The surface covered by this nanobody took in the N-terminal residues of a clostridial type II toxin of the RelE/ParE family, a proline-rich loop, and nearby aromatic side chains. A computational model judged predicted interfaces, so all structures and binding changes here were calculated, not measured.

Target sequence: MRRKIRFRRTHTYNEELLNIREFNRELAEQIEEKREYFERCLTNPPYLPSPGLNMETLEGKITRPDWLRGYPKLYSFRVNKYARVIFWWAEDGTCEYLFPFAKHYRRS

Starting nanobody: QVQLQESGGGLVQAGGSLRLSCVASGRTDNLLGMVWFRQAPGKERKFVAAILGGATQYAESVKGRFTISRDNAKNTVHLQMNSLKPEDTAVYYCHSRDFSSGRDYWGKGTQVTVSS

Numbering ran sequentially along each chain, without an antibody scheme. Each trial altered the parent sequence, the best binder up to that point.

The first trial, p.Gln57Tyr, replaced a CDR2 glutamine resting against target Tyr47. The binder was predicted to hold the target more firmly, and this became the parent sequence. The tyrosine kept that contact, reached target Lys4, and hydrogen-bonded to the backbone of target Ile5 and Leu42. A ring with a polar tip apparently suited a site offering both packing and backbone partners.

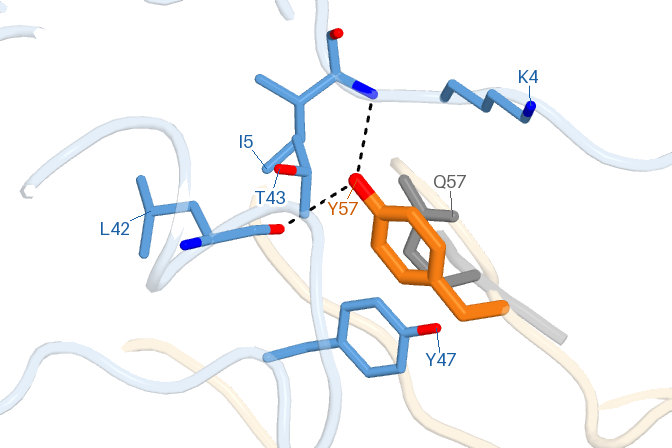
The p.Gln57Tyr replacement near target Lys4, Ile5, Leu42 and Tyr47, with the old side chain gray, the new one orange and target residues blue. In every panel, a dashed line is a polar contact in that particular model; some don't hold up in repeat predictions, and the text doesn't count them.

Next, p.Gly53Glu and p.Ser100Arg changed a CDR2 residue grazing target Trp89 and Gly93 and a CDR3 residue grazing target Met55. The computed effect was an improvement, and both were kept. Glu53 packed against target Trp89, perhaps outweighing the approach of Arg100 to the like-charged target Lys61, although neither replacement was tested alone.

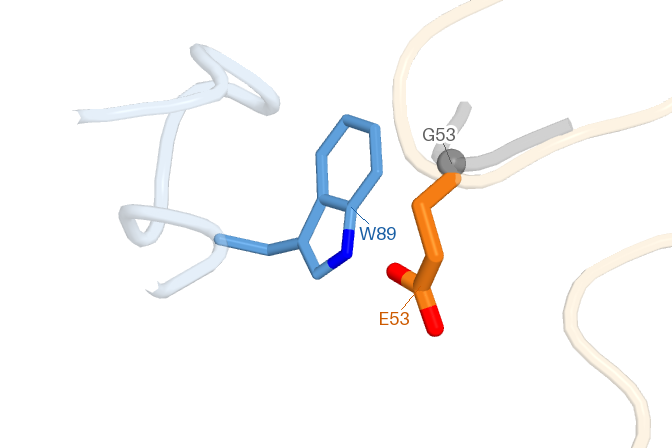
The p.Gly53Glu replacement beside target Trp89.

The pair p.Tyr57Arg and p.Arg97His removed the new tyrosine and a CDR3 arginine that touched target Pro51 and bonded to the backbone of target Pro49. Predicted affinity fell steeply. No reliable binding arrangement emerged, possibly because two backbone anchors were disturbed at once.

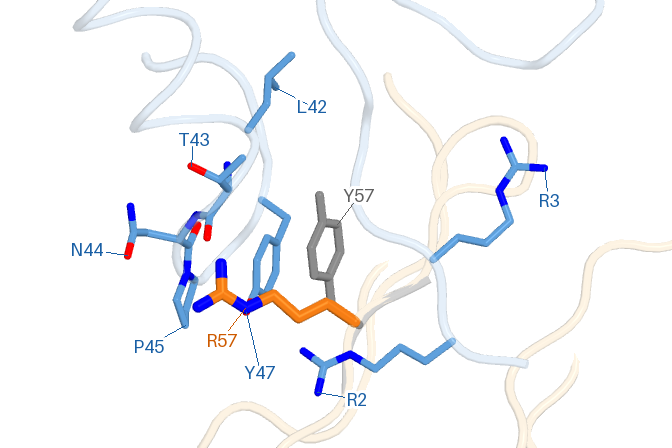
The p.Tyr57Arg replacement laid onto the parent's pose, near target Leu42, Thr43 and Tyr47.

In CDR1, p.Asp29Tyr and p.Gly33Phe enlarged residues that only brushed target Lys73 and Leu48, respectively. The binder was expected to bind far less tightly. The model could not place it confidently; there may have been no room for one or both rings.

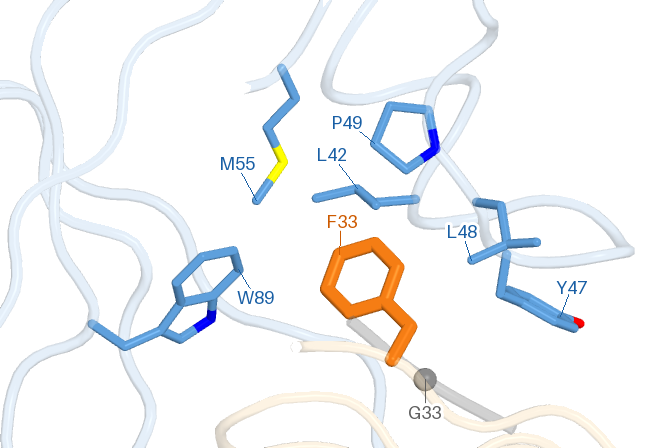
The p.Gly33Phe replacement near target Tyr47, Leu48 and Pro49.

The replacements p.Glu53Ile and p.Arg97Met put nonpolar side chains against target Trp89 and the Pro49 to Pro51 stretch. According to the prediction, this variant bound much worse than the parent sequence. Ile53 still met target Trp89, and Met97 lay along target Pro49, Ser50 and Pro51. Methionine could not supply the arginine's hydrogen bond, a plausible contributor to the loss.

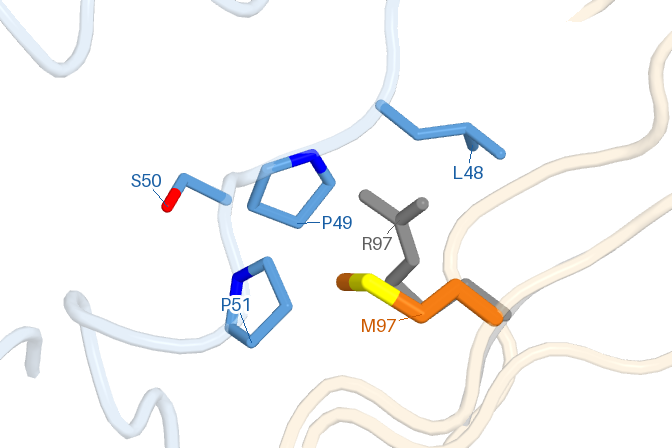
The p.Arg97Met replacement beside target Pro49, Ser50 and Pro51.

Another trial combined p.Glu53Ser, at the contact with target Trp89, with p.Gly102Trp, at a CDR3 residue skimming target Pro51. In the model, the binder held the target far less firmly. No dependable complex was found, leaving both reduced packing and crowding by tryptophan as possible causes.

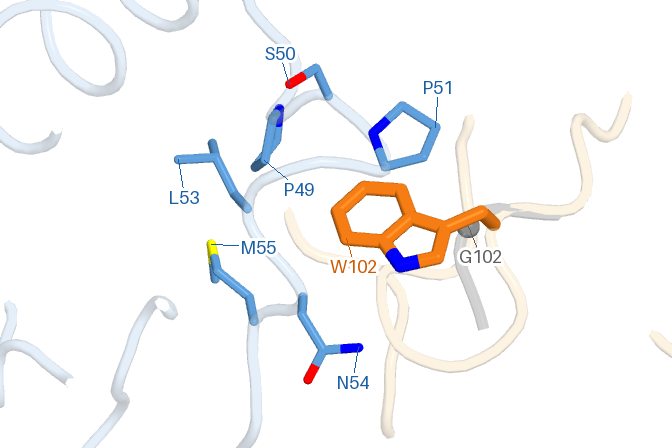
The p.Gly102Trp replacement near target Pro49, Pro51 and Met55.

With p.Tyr57Phe and p.Tyr58Leu, the binder lost the hydroxyl at its contact with the target backbone and changed a neighbor that had no consistent contact. The predicted effect was a reduction in binding. Phe57 packed on target Ile5 and Tyr47, while Leu58 remained unengaged. The missing hydrogen bonds were the likelier explanation.

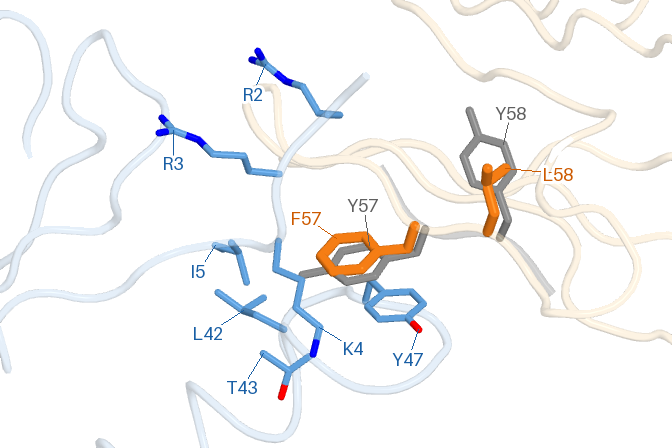
The p.Tyr57Phe and p.Tyr58Leu replacements near target Lys4, Ile5, Leu42 and Tyr47.

In CDR2, p.Glu53Pro and p.Ala55Val altered residues lying against target Trp89 and against target Lys4 and Ile5, respectively. Computed affinity rose, and both entered the parent sequence. Pro53 retained its contact, Val55 also reached target Arg3, and binder Gly54 gained a backbone hydrogen bond with target Arg2. Binder Tyr57 let go of target Lys4 and Ile5 but stayed bonded to Leu42. A stiffer loop and a fuller side chain may together have fitted the target's N-terminus better.

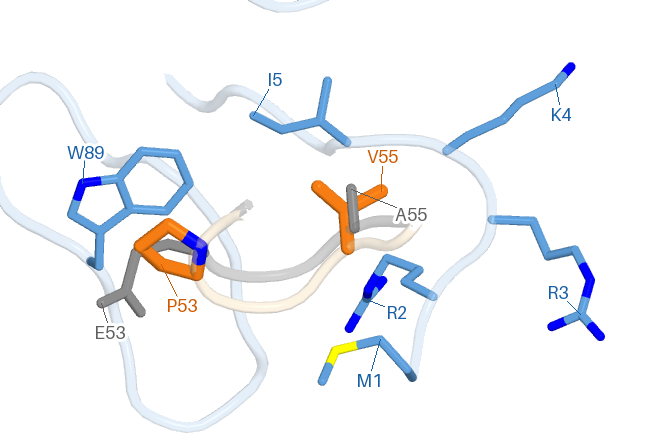
The p.Ala55Val and p.Glu53Pro replacements with target Met1 to Ile5 and Trp89.

Then p.Val55Pro changed the valine spanning target Arg3 to Ile5, and p.Ser96Asn changed a CDR3 residue just touching target Leu48. Binding was expected to be much weaker. Asn96 remained marginal, Pro55 touched only target Ile5, and binder Gly54 and Thr56 lost their backbone bonds with target Arg2. Proline may have distorted this segment, though its effect was not isolated.

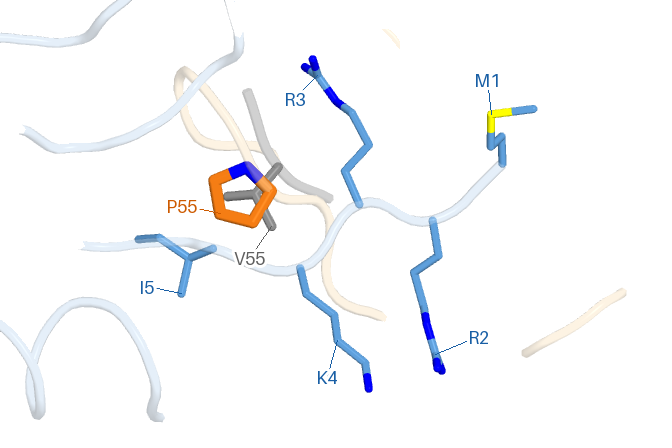
The p.Val55Pro replacement beside target Met1 to Ile5.

The replacement p.Leu32Lys changed a CDR1 leucine seated against target Pro49 and Trp89. The prediction put this variant far below the parent sequence. It had no convincing placement, probably because a charge was costly to bury between those nonpolar rings.

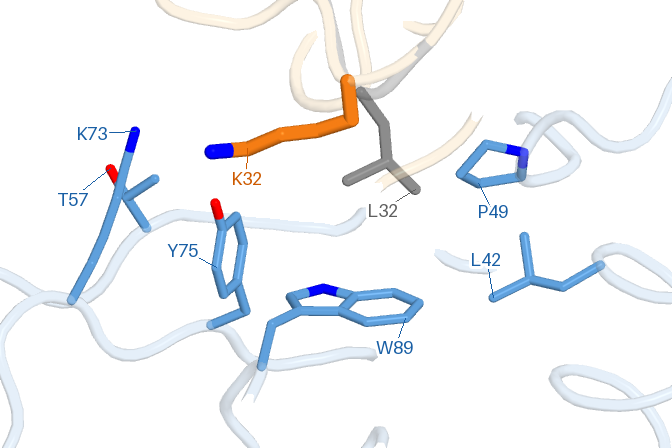
The p.Leu32Lys replacement laid onto the parent's pose, near target Pro49, Tyr75 and Trp89.

Together, p.Tyr57Trp and p.Phe99Ser replaced the tyrosine bonded to target Leu42 and a CDR3 ring touching target Pro49, Met55, Glu56, Thr57 and Tyr75. The modelled hold on the target was far looser. The binder's position became uncertain. Serine was presumably too small for that broad patch, and tryptophan may also have fitted poorly.

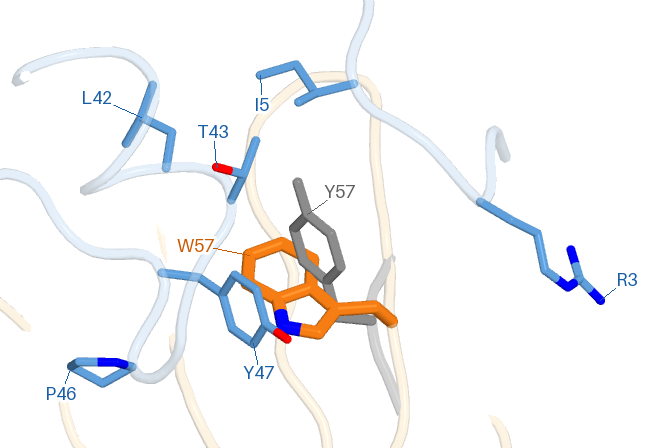
The p.Tyr57Trp replacement laid onto the parent's pose, near target Ile5, Leu42 and Tyr47.

On its own, p.Val55Tyr enlarged the side chain against target Arg3, Lys4 and Ile5. The calculated effect was a large reduction. Tyrosine kept those contacts and bonded to the backbone of target Lys4, but binder Gly54 and Thr56 lost their bonds with target Arg2, and Thr56 left target Met1. The bulky ring seemed to shift the surrounding loop.

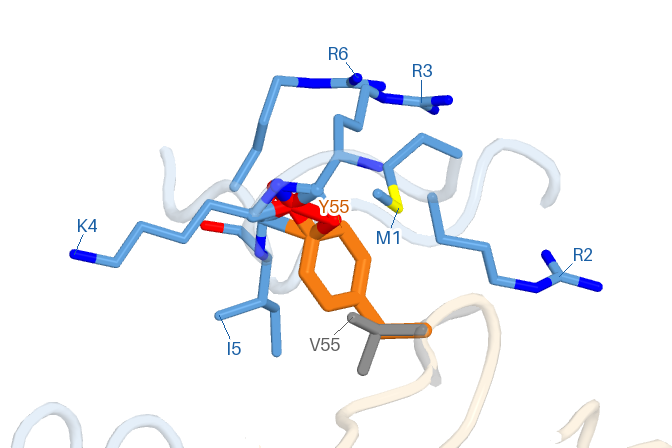
The p.Val55Tyr replacement beside target Met1 to Arg6.

The next trial paired p.Val55Tyr, at that same N-terminal contact, with p.Ala50Leu, at a CDR2 alanine touching target Tyr47. Predicted affinity dropped sharply, and no trustworthy pose was obtained. Since the tyrosine was already unfavorable alone, little could be inferred about the leucine.

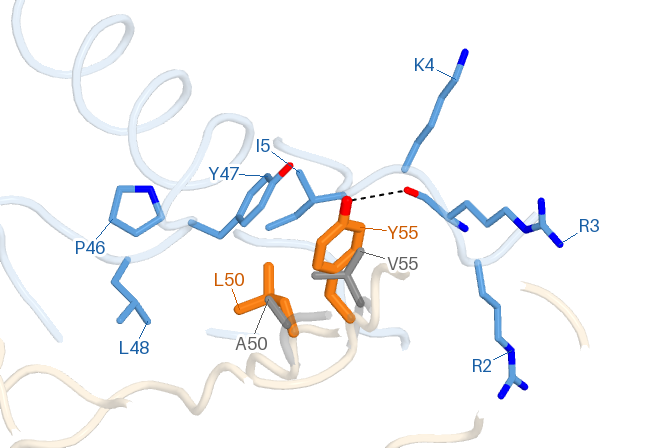
The p.Val55Tyr and p.Ala50Leu replacements near target Arg3, Lys4, Ile5 and Tyr47.

In p.Thr56Ile, the outgoing threonine packed on target Met1 and shared a backbone hydrogen bond with target Arg2. The binder was expected to bind about as tightly, and the parent sequence stood. Ile56 only grazed target Arg2, and binder Gly54 also lost its bond there. The contacts did not explain this tolerance, which suggested that losing those bonds was not the whole reason for the declines at position 55.

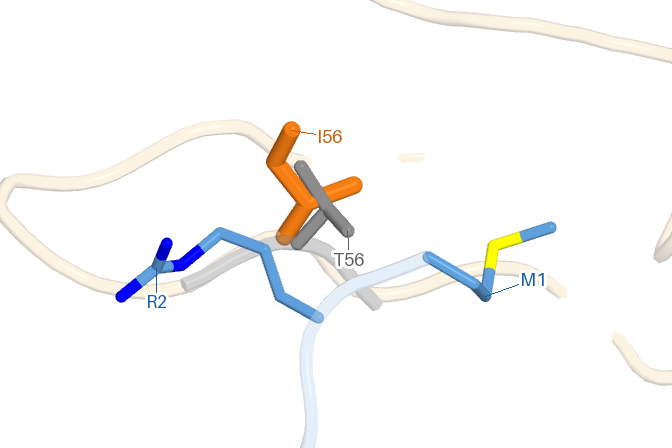
The p.Thr56Ile replacement beside target Met1 and Arg2.

A trial of p.Tyr57Phe alone changed the residue packed on target Tyr47 and bonded to target Leu42. According to the prediction, it bound worse than the parent sequence. The ring touched target Ile5 and Tyr47, but the hydrogen bond was gone and binder Leu52 left target Leu42. The hydroxyl thus appeared to matter in its own right.

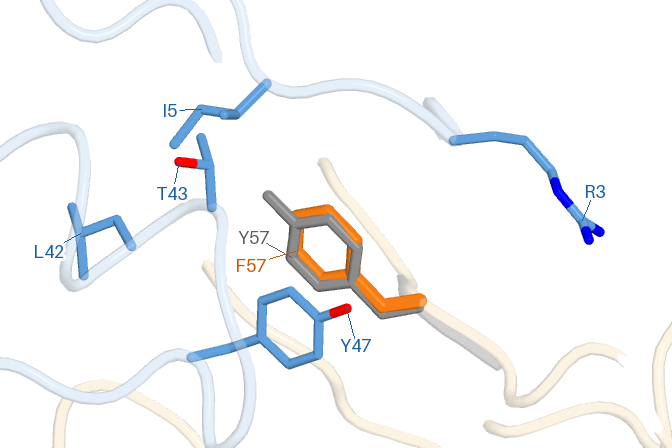
The p.Tyr57Phe replacement near target Ile5, Leu42 and Tyr47.

With p.Arg97Leu, the binder gave up an arginine that packed on target Leu48 and Pro51 and bonded to the backbone of target Pro49. It was predicted to hold the target much less firmly. Leucine reached only target Pro51, and binder Phe99 lost target Pro49. As the methionine variant had suggested, this site seemed to need a long hydrogen-bond donor.

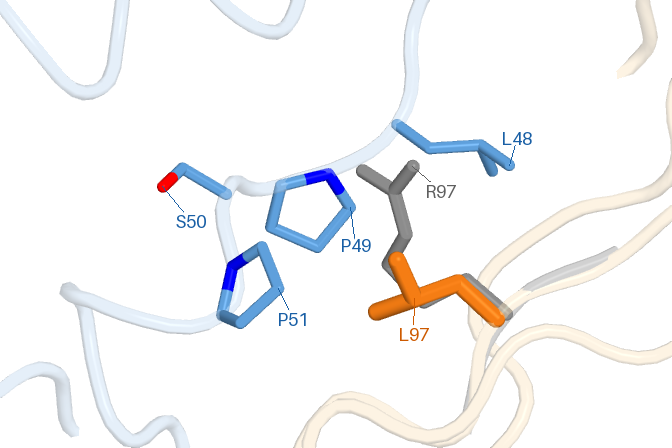
The p.Arg97Leu replacement beside target Leu48 to Pro51.

The pair p.Tyr57Val and p.Arg100Asn replaced the tyrosine at target Leu42 and Tyr47 and an arginine lying against target Glu56, near Lys61. The computed effect was a reduction. Asn100 formed hydrogen bonds with target Asn54 and Met55 and removed the like-charge pairing, but Val57 kept only target Tyr47. Losing the tyrosine may have outweighed any gain.

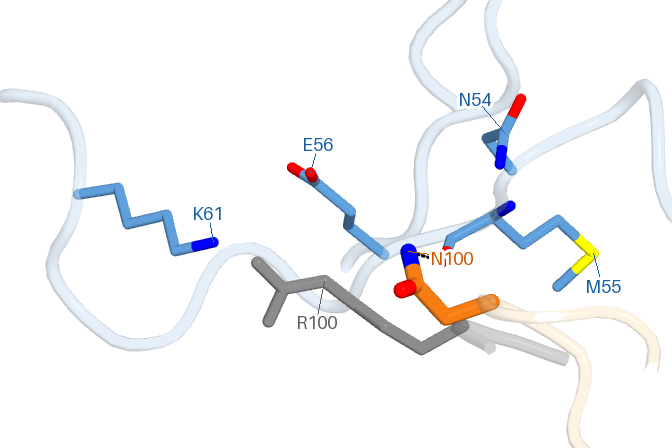
The p.Arg100Asn replacement near target Asn54, Met55, Glu56 and Lys61.

The replacement p.Tyr57Glu put an acid at the contact with target Leu42 and Tyr47. Predicted affinity fell greatly. Glutamate still touched target Tyr47 and formed a salt bridge with target Arg2, but the bond to Leu42 vanished, and binder Leu52, Gly54 and Val55 each lost contacts. The ion pair apparently could not make up for a disturbed CDR2.

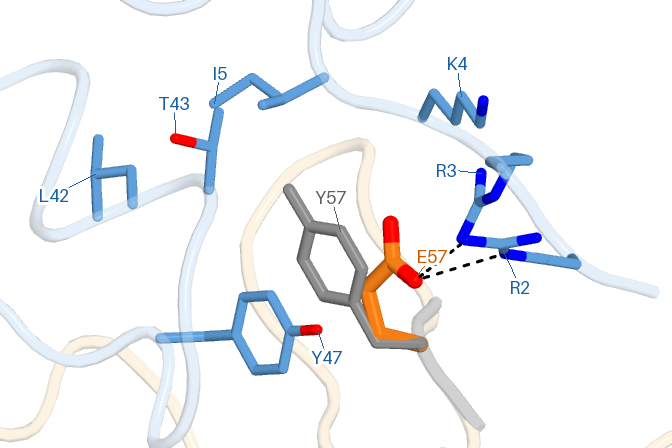
The p.Tyr57Glu replacement near target Arg2, Leu42 and Tyr47.

The best design overall carried p.Gly53Pro, p.Ala55Val, p.Gln57Tyr and p.Ser100Arg. It had a confidently modelled interface and was predicted to bind far better than the starting nanobody.

Final sequence: QVQLQESGGGLVQAGGSLRLSCVASGRTDNLLGMVWFRQAPGKERKFVAAILPGVTYYAESVKGRFTISRDNAKNTVHLQMNSLKPEDTAVYYCHSRDFRSGRDYWGKGTQVTVSS

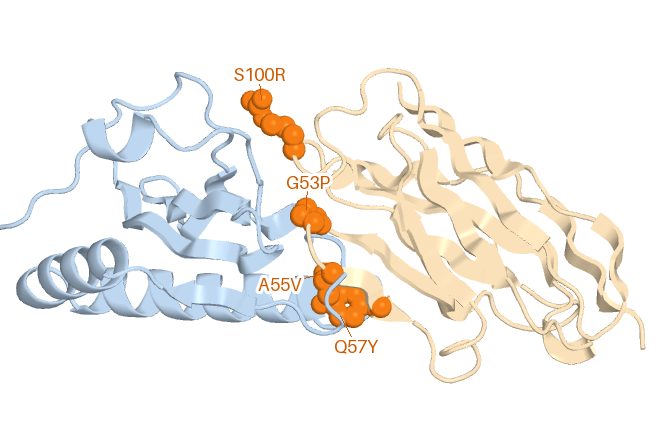
The whole final complex, with the target pale blue, the binder pale orange and the side chains that differ from the start as orange spheres.

For this target, the predictions favored packing combined with side-chain hydrogen bonds to its backbone. The best-supported choices were binder Tyr57, with its ring on target Tyr47 and its hydroxyl toward Leu42; binder Arg97, reaching the backbone of target Pro49; and nonpolar binder Leu32, against target Pro49 and Trp89. A compact valine at binder position 55 suited target Arg3 to Ile5. Binder Phe99 over the patch around target Met55 and Tyr75, Pro53 on target Trp89, and Arg100 by target Glu56 belonged to the favored design but were never tested singly, while position 56 tolerated isoleucine.

The predictions argued against lysine at binder position 32, a large ring at 55, loss of the tyrosine at 57 and nonpolar replacements at 97. Paired trials also cautioned against bulky rings at Gly33 and Gly102. A new hydrogen bond or salt bridge brought no predicted benefit when the established packing around it was lost.